Q: The target is an AlpA family phage regulatory protein from Pseudomonadota, possibly one domain of it: MNSNCFKTIEQTSEIVSLSKSTILLWESQGRFPKAIRLSKKKRVWHSADIDQWVNLMHQSSQCFDGEEN

The starting binder is an antibody Fv: VH: QVQLQQWGAGLLKPSETLSLTCAVYGGSLSGYLLSWIRQPPGKGLEWIGEIELYEPANYNPSLKSRVTISVDTSKNQFSLKLSSVTAADTAVYYCARALLDNPDDYEDNWGQGTLVTVSS VL: DVVMTQSPLSLPVTPGEPASISCRSSQSLVKGIVVSELDWYLQKPGQSPQLLIYLISNRFSGVPDRFSGSGSGTDFTLKISRVEAEDVGVYYCMQADLKTTTFGQGTKVEIK

Predicted complex (target, then binder):
């Protein structure tokens, strides 16, 4: 994944394996990174924010599982 | 191939509430800008308002006190209510769905239009 | 509130000739990194509006290359290099910022 690019909602959905509806819901709840609005009809996420979110989810999974690594 | 079909009562008396529904076939509502636009007979287009899933709606300031736009995700539909209608609200009403996903990939779909006549 | 002003409001044309429609906004459409949309629609007689040009100069899918858009700041232009009979109808410019959308008054294009 290119860590210095913008991703659309469809691209973000594929990367994180969440539906577009779930991404929008979790964004509204503060559970997913906020999108950047480029225009009224265009929202994107920076790849670094997506990667940071994935890393946080991975770290949390390791803490809950407790025994690996 | 996405299609929008709209329906609702076409003849109203003054003071009633206009209620229109737009169904989206072959496409999603998630992430799309969902809009209502009207056109009085022989006149130009007037934006009524819009909504996105999980976001507050935006409305034309001249109509804001009387208009509500809502989404029903279970039916893949969105709707318009306009209260306290007068003859000035007589128009063809359109629903529309839009998203710019990629710099070269714009989606723009409109319903067929519904004439709503408010008797005097 | 942004006001979109089209000129002319009526444009009789001869098939094969060029046509040009002007749209002027009361405010600049660029505000920092967020860009207001400036789009062009055609409403053919008896039909719903259809998108022609989005973001000033991009042709929508299926739109012939005789249509082109240009402009910046407050002044925008739609050009038809060679008008065809199927191009008759009312042309609207449309501005959308994050909170509102505004249409121009429309330009009726008809064959002389």
């Amino acid at each position: 994944m290119n860590s210095n690019c913008f991703k659309t909602i469809e691209q973000t959905s594929e990367i994180v394996s969440l539906s577009k509806s779930t991404i929008l819901l979790w964004e509204s709840q503060g559970r997913f990174p906020k999108a950047i609005r480029l225009s009224k009809k265009k929202r994107v996420w920076h790849s670094a924010d997506i990667d940071q979110w994935v890393n946080l989810m991975h770290q949390s999974s390791q803490c809950f599982d407790g025994e690996e690594n | 191939q996405v299609q929008l079909q709209q329906w609702g009562a076409g003849l109203l008396k003054p003071s009633e509430t206009l209620s229109l529904t737009c169904a989206v076939y072959g496409g999603s509502l998630s992430g799309y800008l969902l809009s209502w636009i009207r056109q009085p007979p022989g006149k130009g287009l007037e934006w009524i308002g819009e909504i996105e899933l999980y976001e507050p709606a935006n409305y034309n300031p001249s109509l804001k006190s009387r208009v509500t736009i809502s989404v029903d995700t279970s039916k893949n539909q969105f709707s318009l209510k306009l209260s306290s209608v007068t003859a000035a609200d007589t128009a063809v009403y359109y629903c529309a769905r839009a998203l710019l996903d990629n710099p070269d990939d714009y989606e723009d779909n409109w319903g067929q239009g519904t004439l709503v006549t408010v008797s005097s | 509130d942004v006001v979109m002003t089209q000129s002319p409001l009526s444009l009789p044309v001869t098939p094969g000739e060029p046509a040009s429609i002007s749209c002027r906004s009361s405010q600049s459409l660029v505000k920092g990194i967020v860009v207001s949309e400036l789009d062009w629609y055609l409403q053919k007689p008896g039909q719903s509006p259809q998108l022609l040009i989005y973001l000033i100069s991009n042709r929508f899918s299926g739109v012939p290359d005789r249509f082109s858009g240009s402009g910046s700041g407050t002044d925008f232009t739609l050009k038809i290099s060679r008008v065809e009979a199927e191009d008759v109808g009312v042309y609207y410019c449309m501005q959308a910022d994050l909170k509102t959308t505004t249409f121009g008054q429309g330009t009726k294009v008809e064959i002389k």

How does it sit on the target?

A: All structures and binding effects here are computed, not measured. Numbering runs sequentially along each chain, and binder residues are marked heavy or light.

A target loop presents Lys40, which forms a salt bridge with heavy Glu50, and Lys41, which pairs with light Glu37 and Asp39. Heavy Glu52 bridges Arg37 and Arg43 on the target's flanking strands. On the target's helical surface, heavy Ser30 rests against Lys20 and Ser21, and heavy Tyr54 against Leu24 and Leu25. Each variant is compared with the parent sequence, meaning the best design so far.

Q: How would you describe the impact of light D97T on binding?

A: Negligible, by prediction. Both side chains leave a backbone hydrogen bond to target Lys40 in place, which may explain the tolerance. The parent sequence stays.

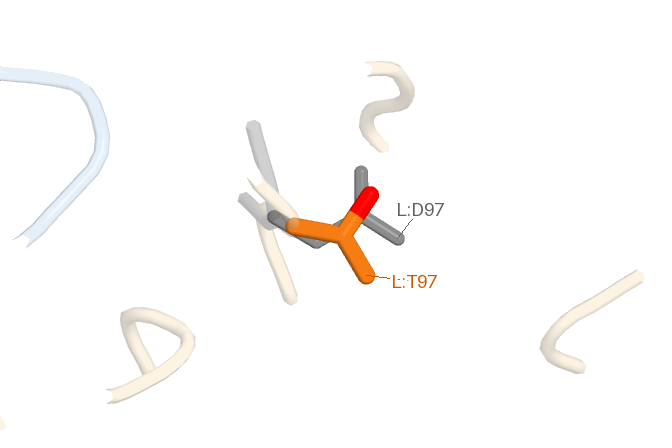
Light D97T has no target residue near enough to draw; close-ups show old side chains in gray, new ones in orange and target residues in blue. These views use one predicted model apiece and draw its polar contacts as dashes; the discussion ignores those that don't recur across predictions.

Q: How does heavy E50Y affect the favourability of binding?

A: It is predicted to go down. Tyrosine cannot reproduce the glutamate's salt bridge to target Lys40, a plausible cause, though the variant has no reliable pose to inspect.

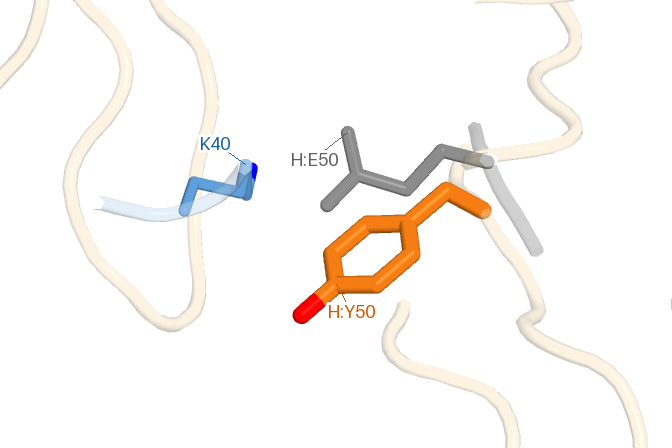
Heavy E50Y is shown with target Lys40.

Q: How does a variant with heavy E50Q, heavy D101N and light K99R compare with the parent sequence?

A: It falls short in predicted affinity. Heavy Gln50 offers target Lys40 a hydrogen bond in place of the salt bridge. Heavy Asn101 keeps its backbone bond to target Lys42 but loses target Thr8, while light position 99 only grazes target Lys40 either way. Removing acids beside a basic surface probably hurts, but the changes are not separated.

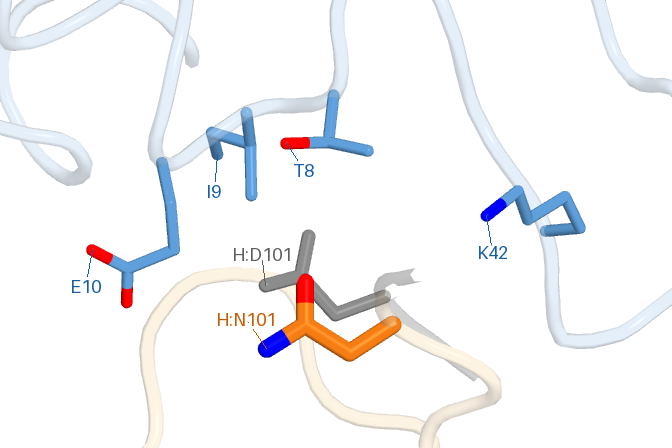
Heavy D101N is shown with target Thr8, Ile9, Glu10 and Lys42.

Q: Weaker or stronger: the binder with heavy E50W, E52D and A98D?

A: Weaker, as modelled, and its placement is uncertain. The changes remove the acid paired with target Lys40, shorten the one reaching target Arg37 and Arg43, and put a charge where alanine lies against target Lys41. Any of these could contribute.

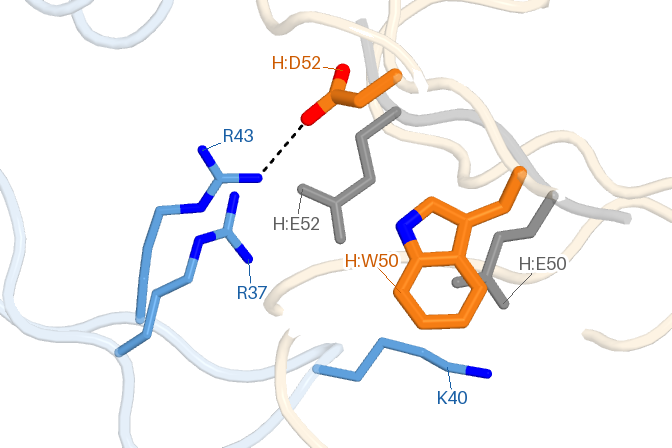
Heavy E52D and E50W are shown with target Arg37, Lys40 and Arg43.

Q: Is it true that heavy Y54F would leave binding unaffected?

A: Yes, predicted binding is essentially unaffected. Phenylalanine loses the hydrogen bond to target Ser21 but still covers target Leu24 and Leu25, suggesting that the hydroxyl is dispensable. The parent sequence keeps tyrosine.

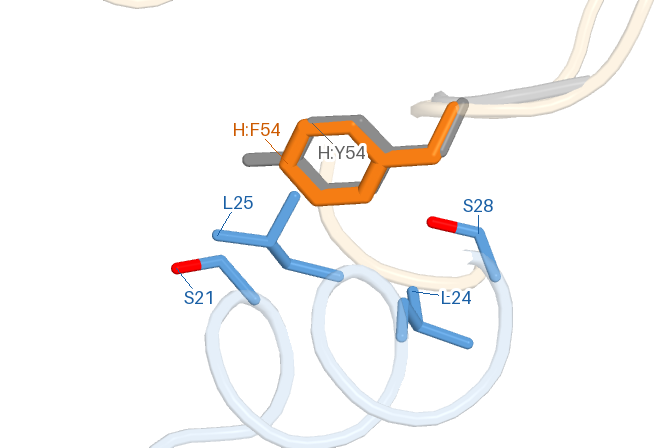
Heavy Y54F is shown with target Ser21, Leu24, Leu25 and Ser28.

Q: Up, down or flat: what do heavy G31L, heavy L99P and light E37W do to binding?

A: Up, by prediction, and this becomes the parent sequence. Where glycine hardly reaches the target, heavy Leu31 in CDR-H1 packs against target Lys20 and Leu24. Light Trp37 lies against target Lys41, giving up the glutamate's salt bridge and hydrogen bond there, along with its contacts to target Ser39. Heavy position 99 only brushes target Lys41 before and after. Added nonpolar packing may outweigh the polar losses, since lysine has a long hydrocarbon stem, but no single change can take the credit.

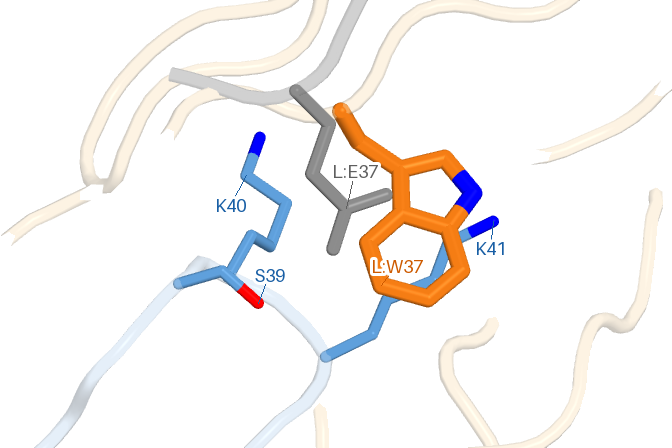
Light E37W is shown with target Ser39, Lys40 and Lys41.

Q: What impact do heavy N102D and light V35T have?

A: A positive one is predicted, and both are carried forward. Heavy Asp102 in CDR-H3 forms a salt bridge with target Lys42, which the asparagine scarcely contacts. Light Thr35 keeps the valine's backbone bond to target Leu38. The new charge pair is the likelier explanation, although the changes come together.

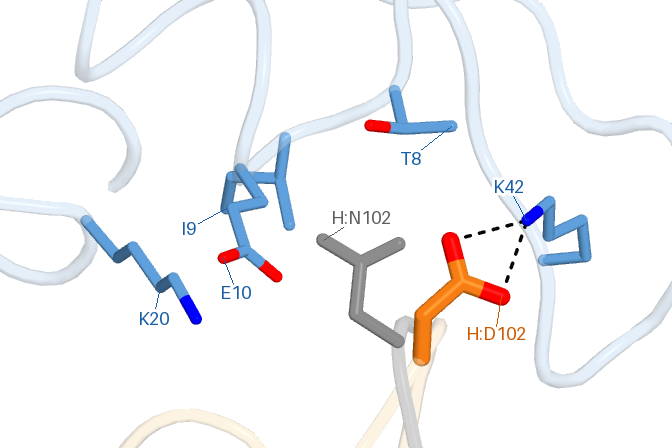
Heavy N102D is shown with target Thr8, Ile9, Glu10, Lys20 and Lys42.

Q: How is the favourability of binding affected by heavy L33R, heavy L100K and light L98I?

A: It drops sharply in the prediction, with no dependable pose. In the parent sequence, heavy Leu33 meets target Lys40, heavy Leu100 meets target Lys41, and light Leu98 meets target Arg37 and Ser39. Positive charges beside those lysines could replace packing with repulsion.

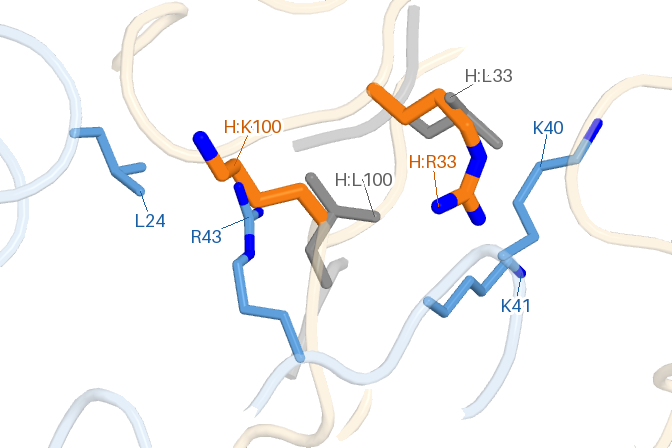
Heavy L100K and L33R are laid onto the earlier design's pose, with target Leu24, Lys40, Lys41 and Arg43.

Q: How does heavy L31I compare with the parent sequence?

A: It matches it closely in predicted affinity, and leucine stays. Isoleucine keeps the packing on target Lys20 but loses target Leu24, so that particular contact appears not to be essential.

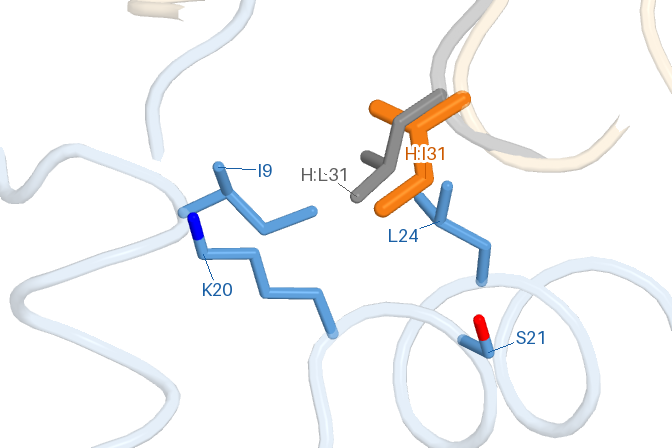
Heavy L31I is shown with target Ile9, Lys20, Ser21 and Leu24.

Q: Weaker or stronger with heavy D101T?

A: Weaker, as computed. In the current parent sequence, heavy Asp101 packs against target Ile9 and Arg43, forms a salt bridge with that arginine, and hydrogen bonds to the target backbone at Lys41 and Arg43. Threonine retains only the packing on target Ile9, suggesting that the carboxylate holds this polar network together.

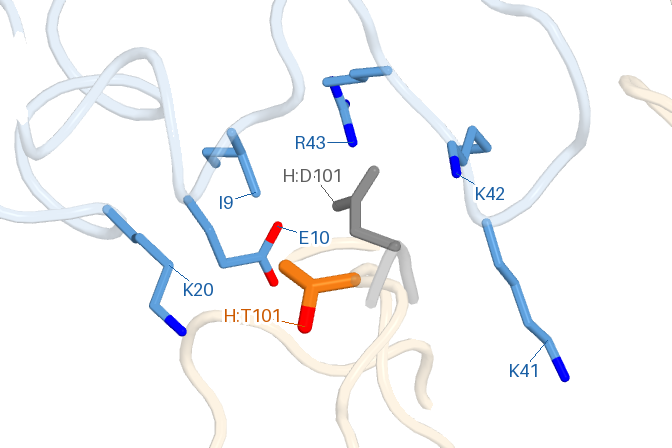
Heavy D101T is shown with target residues including Ile9, Lys41 and Arg43.

Q: Would light D97T leave binding unaffected in the current parent sequence?

A: No, binding is expected to rise, and the change is kept. Threonine loses this position's backbone bond to target Lys40, so its own contacts do not explain the gain. Elsewhere, heavy Leu31 reaches target Ile9, and heavy Pro99 and Tyr106 gain contacts with target Lys41, while some with target Ser21 and Lys40 disappear. The same change is neutral in the starting design, so its effect seems to depend on the surrounding sequence.

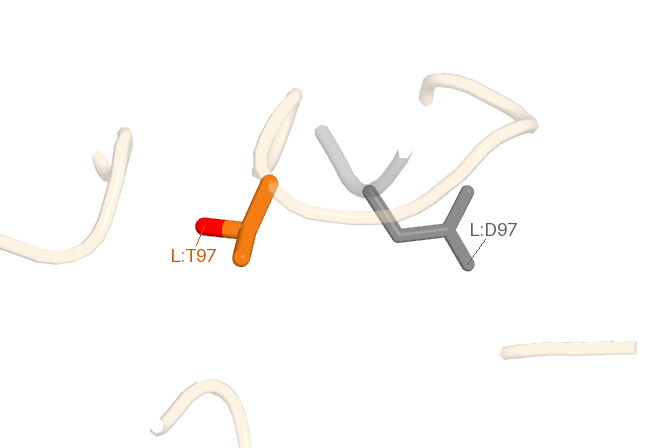
Light D97T is shown with the old binder laid onto the new pose and no target residue near enough to draw.

Q: Up, down or flat with heavy L31D, heavy E52D and light L98S?

A: Far down, by prediction, and the pose shifts. Heavy Asp31 bonds to target Ser21 and still touches target Leu24, but loses target Ile9 and Lys20. Heavy Asp52 loses the bridges to target Arg37 and Arg43, perhaps because it is a carbon shorter than glutamate. Light Ser98 gives up a backbone bond to target Lys40. The damage cannot be assigned to one change.

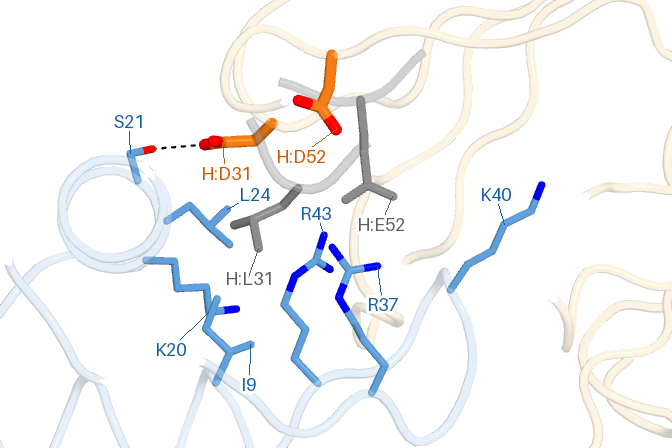
Heavy L31D and E52D are shown with target residues including Ser21, Leu24, Arg37 and Arg43.

Q: How would you describe the impact of heavy P99Y with light K99Q?

A: Strongly negative, as modelled. Heavy Tyr99 hydrogen bonds to target Lys20, but the proline's backbone bond to target Lys41 is gone. Light Gln99 loses the backbone bond to target Lys40, and heavy Tyr106 no longer packs against target Lys41. Together, the changes seem to loosen the hold on the target's loop.

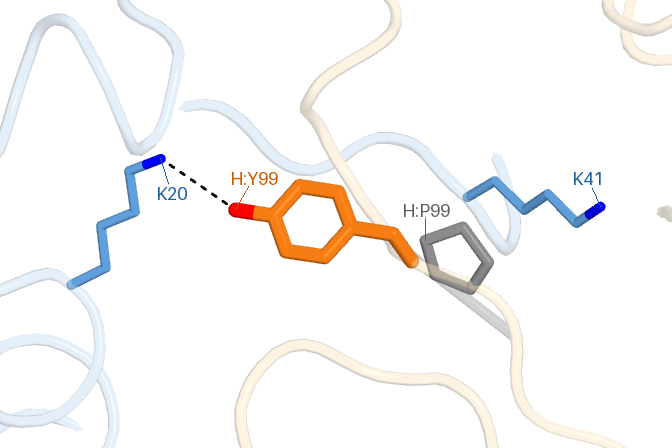
Heavy P99Y is shown with target Lys20 and Lys41.

Q: What happens to the favourability of binding with heavy L31Y, heavy D101V and light L55I?

A: It is predicted to fall steeply. The changes put a larger ring where heavy Leu31 fits against target Ile9, Lys20 and Leu24, remove the acid paired with target Arg43, and reshape light Leu55, which touches target Lys41. Crowding and lost charge pairing are possible, but no trustworthy pose shows the new contacts.

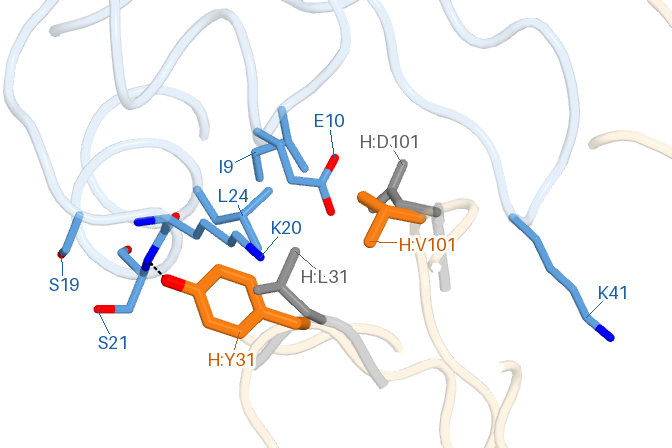
Heavy L31Y and D101V are shown with target residues including Ile9, Lys20, Leu24 and Lys41.

Q: How does light L98I alone compare with the parent sequence?

A: Its predicted affinity falls short. Isoleucine rests against target Ser39 but loses the backbone bond to target Lys40. Light Val34 also loses target Ser39, and heavy Leu31 loses target Ile9. Branching closer to the backbone may disturb this part of CDR-L3.

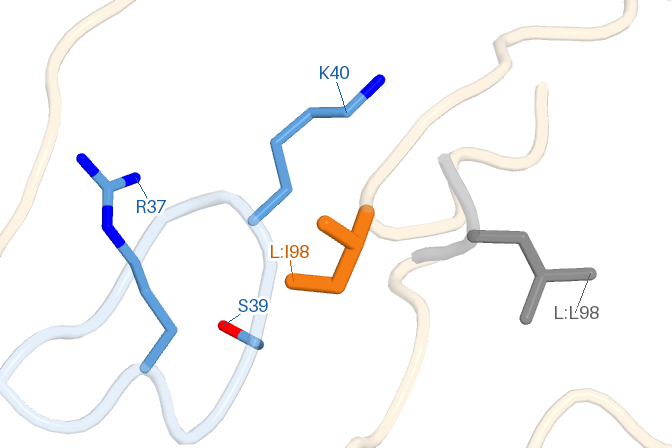
Light L98I is shown with target Arg37, Ser39 and Lys40, with the old binder laid onto the new pose.

Q: Weaker or stronger: the binder with heavy E50Q alone?

A: Weaker, by prediction. The salt bridge to target Lys40 becomes a hydrogen bond, and light Lys99 loses its backbone bond to the same lysine. Glutamine is nearly the size of glutamate, so charge is the likely requirement, consistent with the tyrosine and tryptophan variants.

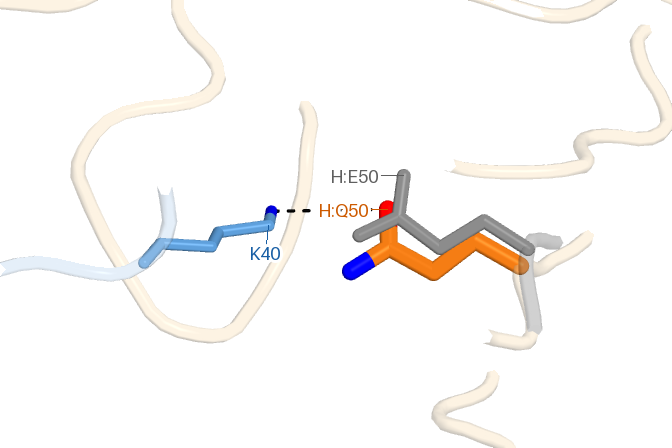
Heavy E50Q is shown with target Lys40.

Q: Is it true that light T97E would leave binding unaffected?

A: Yes, essentially no difference is predicted, and threonine stays. Glutamate adds a hydrogen bond to the backbone of target Lys40, which threonine only skims, while light Lys99 loses its bond to that residue. These may cancel. Since an acid is tolerated here, charge removal alone is unlikely to explain the gain from light D97T.

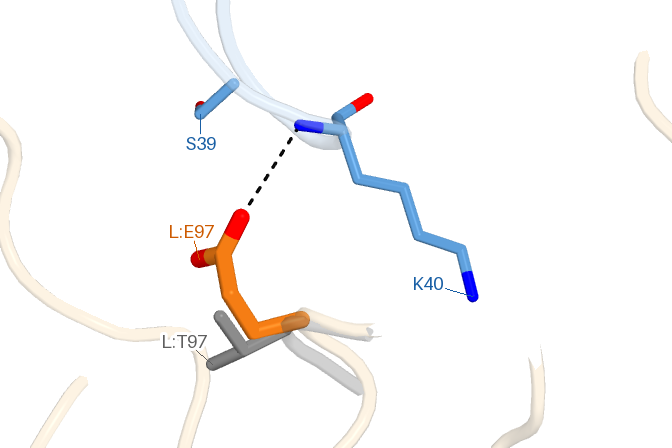
Light T97E is shown with target Ser39 and Lys40.

Q: Up, down or flat with heavy E52Q, light K31N and light K99D?

A: Down, as computed. Heavy Gln52 trades the salt bridges to target Arg37 and Arg43 for hydrogen bonds to target Arg37 and the backbone of target Lys40. Light Asp99 loses its backbone bond to that lysine, and light position 31 makes no lasting contact either way. Heavy Glu55 picks up a bridge to target Arg37, apparently too little to offset the combined losses.

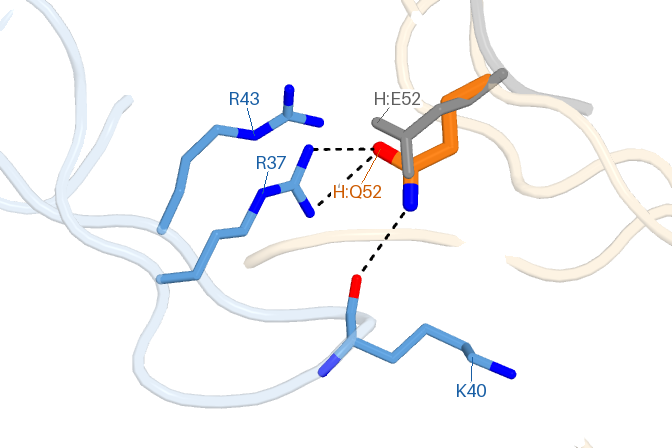
Heavy E52Q is shown with target Arg37, Lys40 and Arg43.

Q: Which design is best overall?

A: The one carrying heavy G31L, L99P and N102D with light V35T, E37W and D97T: VH: QVQLQQWGAGLLKPSETLSLTCAVYGGSLSLYLLSWIRQPPGKGLEWIGEIELYEPANYNPSLKSRVTISVDTSKNQFSLKLSSVTAADTAVYYCARAPLDDPDDYEDNWGQGTLVTVSS VL: DVVMTQSPLSLPVTPGEPASISCRSSQSLVKGIVTSWLDWYLQKPGQSPQLLIYLISNRFSGVPDRFSGSGSGTDFTLKISRVEAEDVGVYYCMQATLKTTTFGQGTKVEIK

It is predicted to bind far better than the starting design, with moderate confidence in the modelled interface.

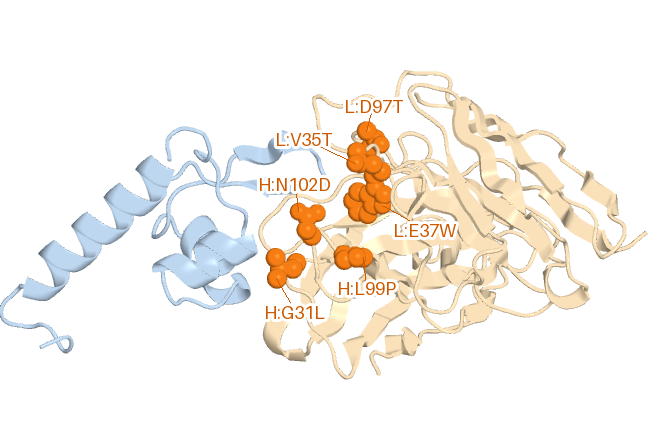
The final complex shows the target in pale blue and the binder in pale orange, with side chains that differ from the start as orange spheres.

Q: What does this target want from a binder?

A: The predictions favor acids facing its basic loop and strands: heavy Glu50 for target Lys40, heavy Glu52 for target Arg37 and Arg43, heavy Asp101 for target Arg43, and heavy Asp102 for target Lys42. Single changes support heavy Glu50 and Asp101, while the evidence for the others comes from combinations.

They also favor nonpolar packing, with leucine or isoleucine at heavy 31 and tyrosine or phenylalanine at heavy 54 against the helical surface. In the best model, light Trp37, light Leu55 and heavy Tyr106 lie against target Lys41. Backbone bonds complete the hold, from heavy Pro99 to target Lys41 and from light Ala96, Leu98 and Lys99 to target Lys40.

The predictions argue against neutralizing those acids or putting isoleucine at light 98. With less certainty, because the changes come in groups, they also argue against shortening heavy Glu52, adding positive charge beside the target's lysines, placing aspartate or tyrosine at heavy 31, or putting a bulky ring at heavy 99.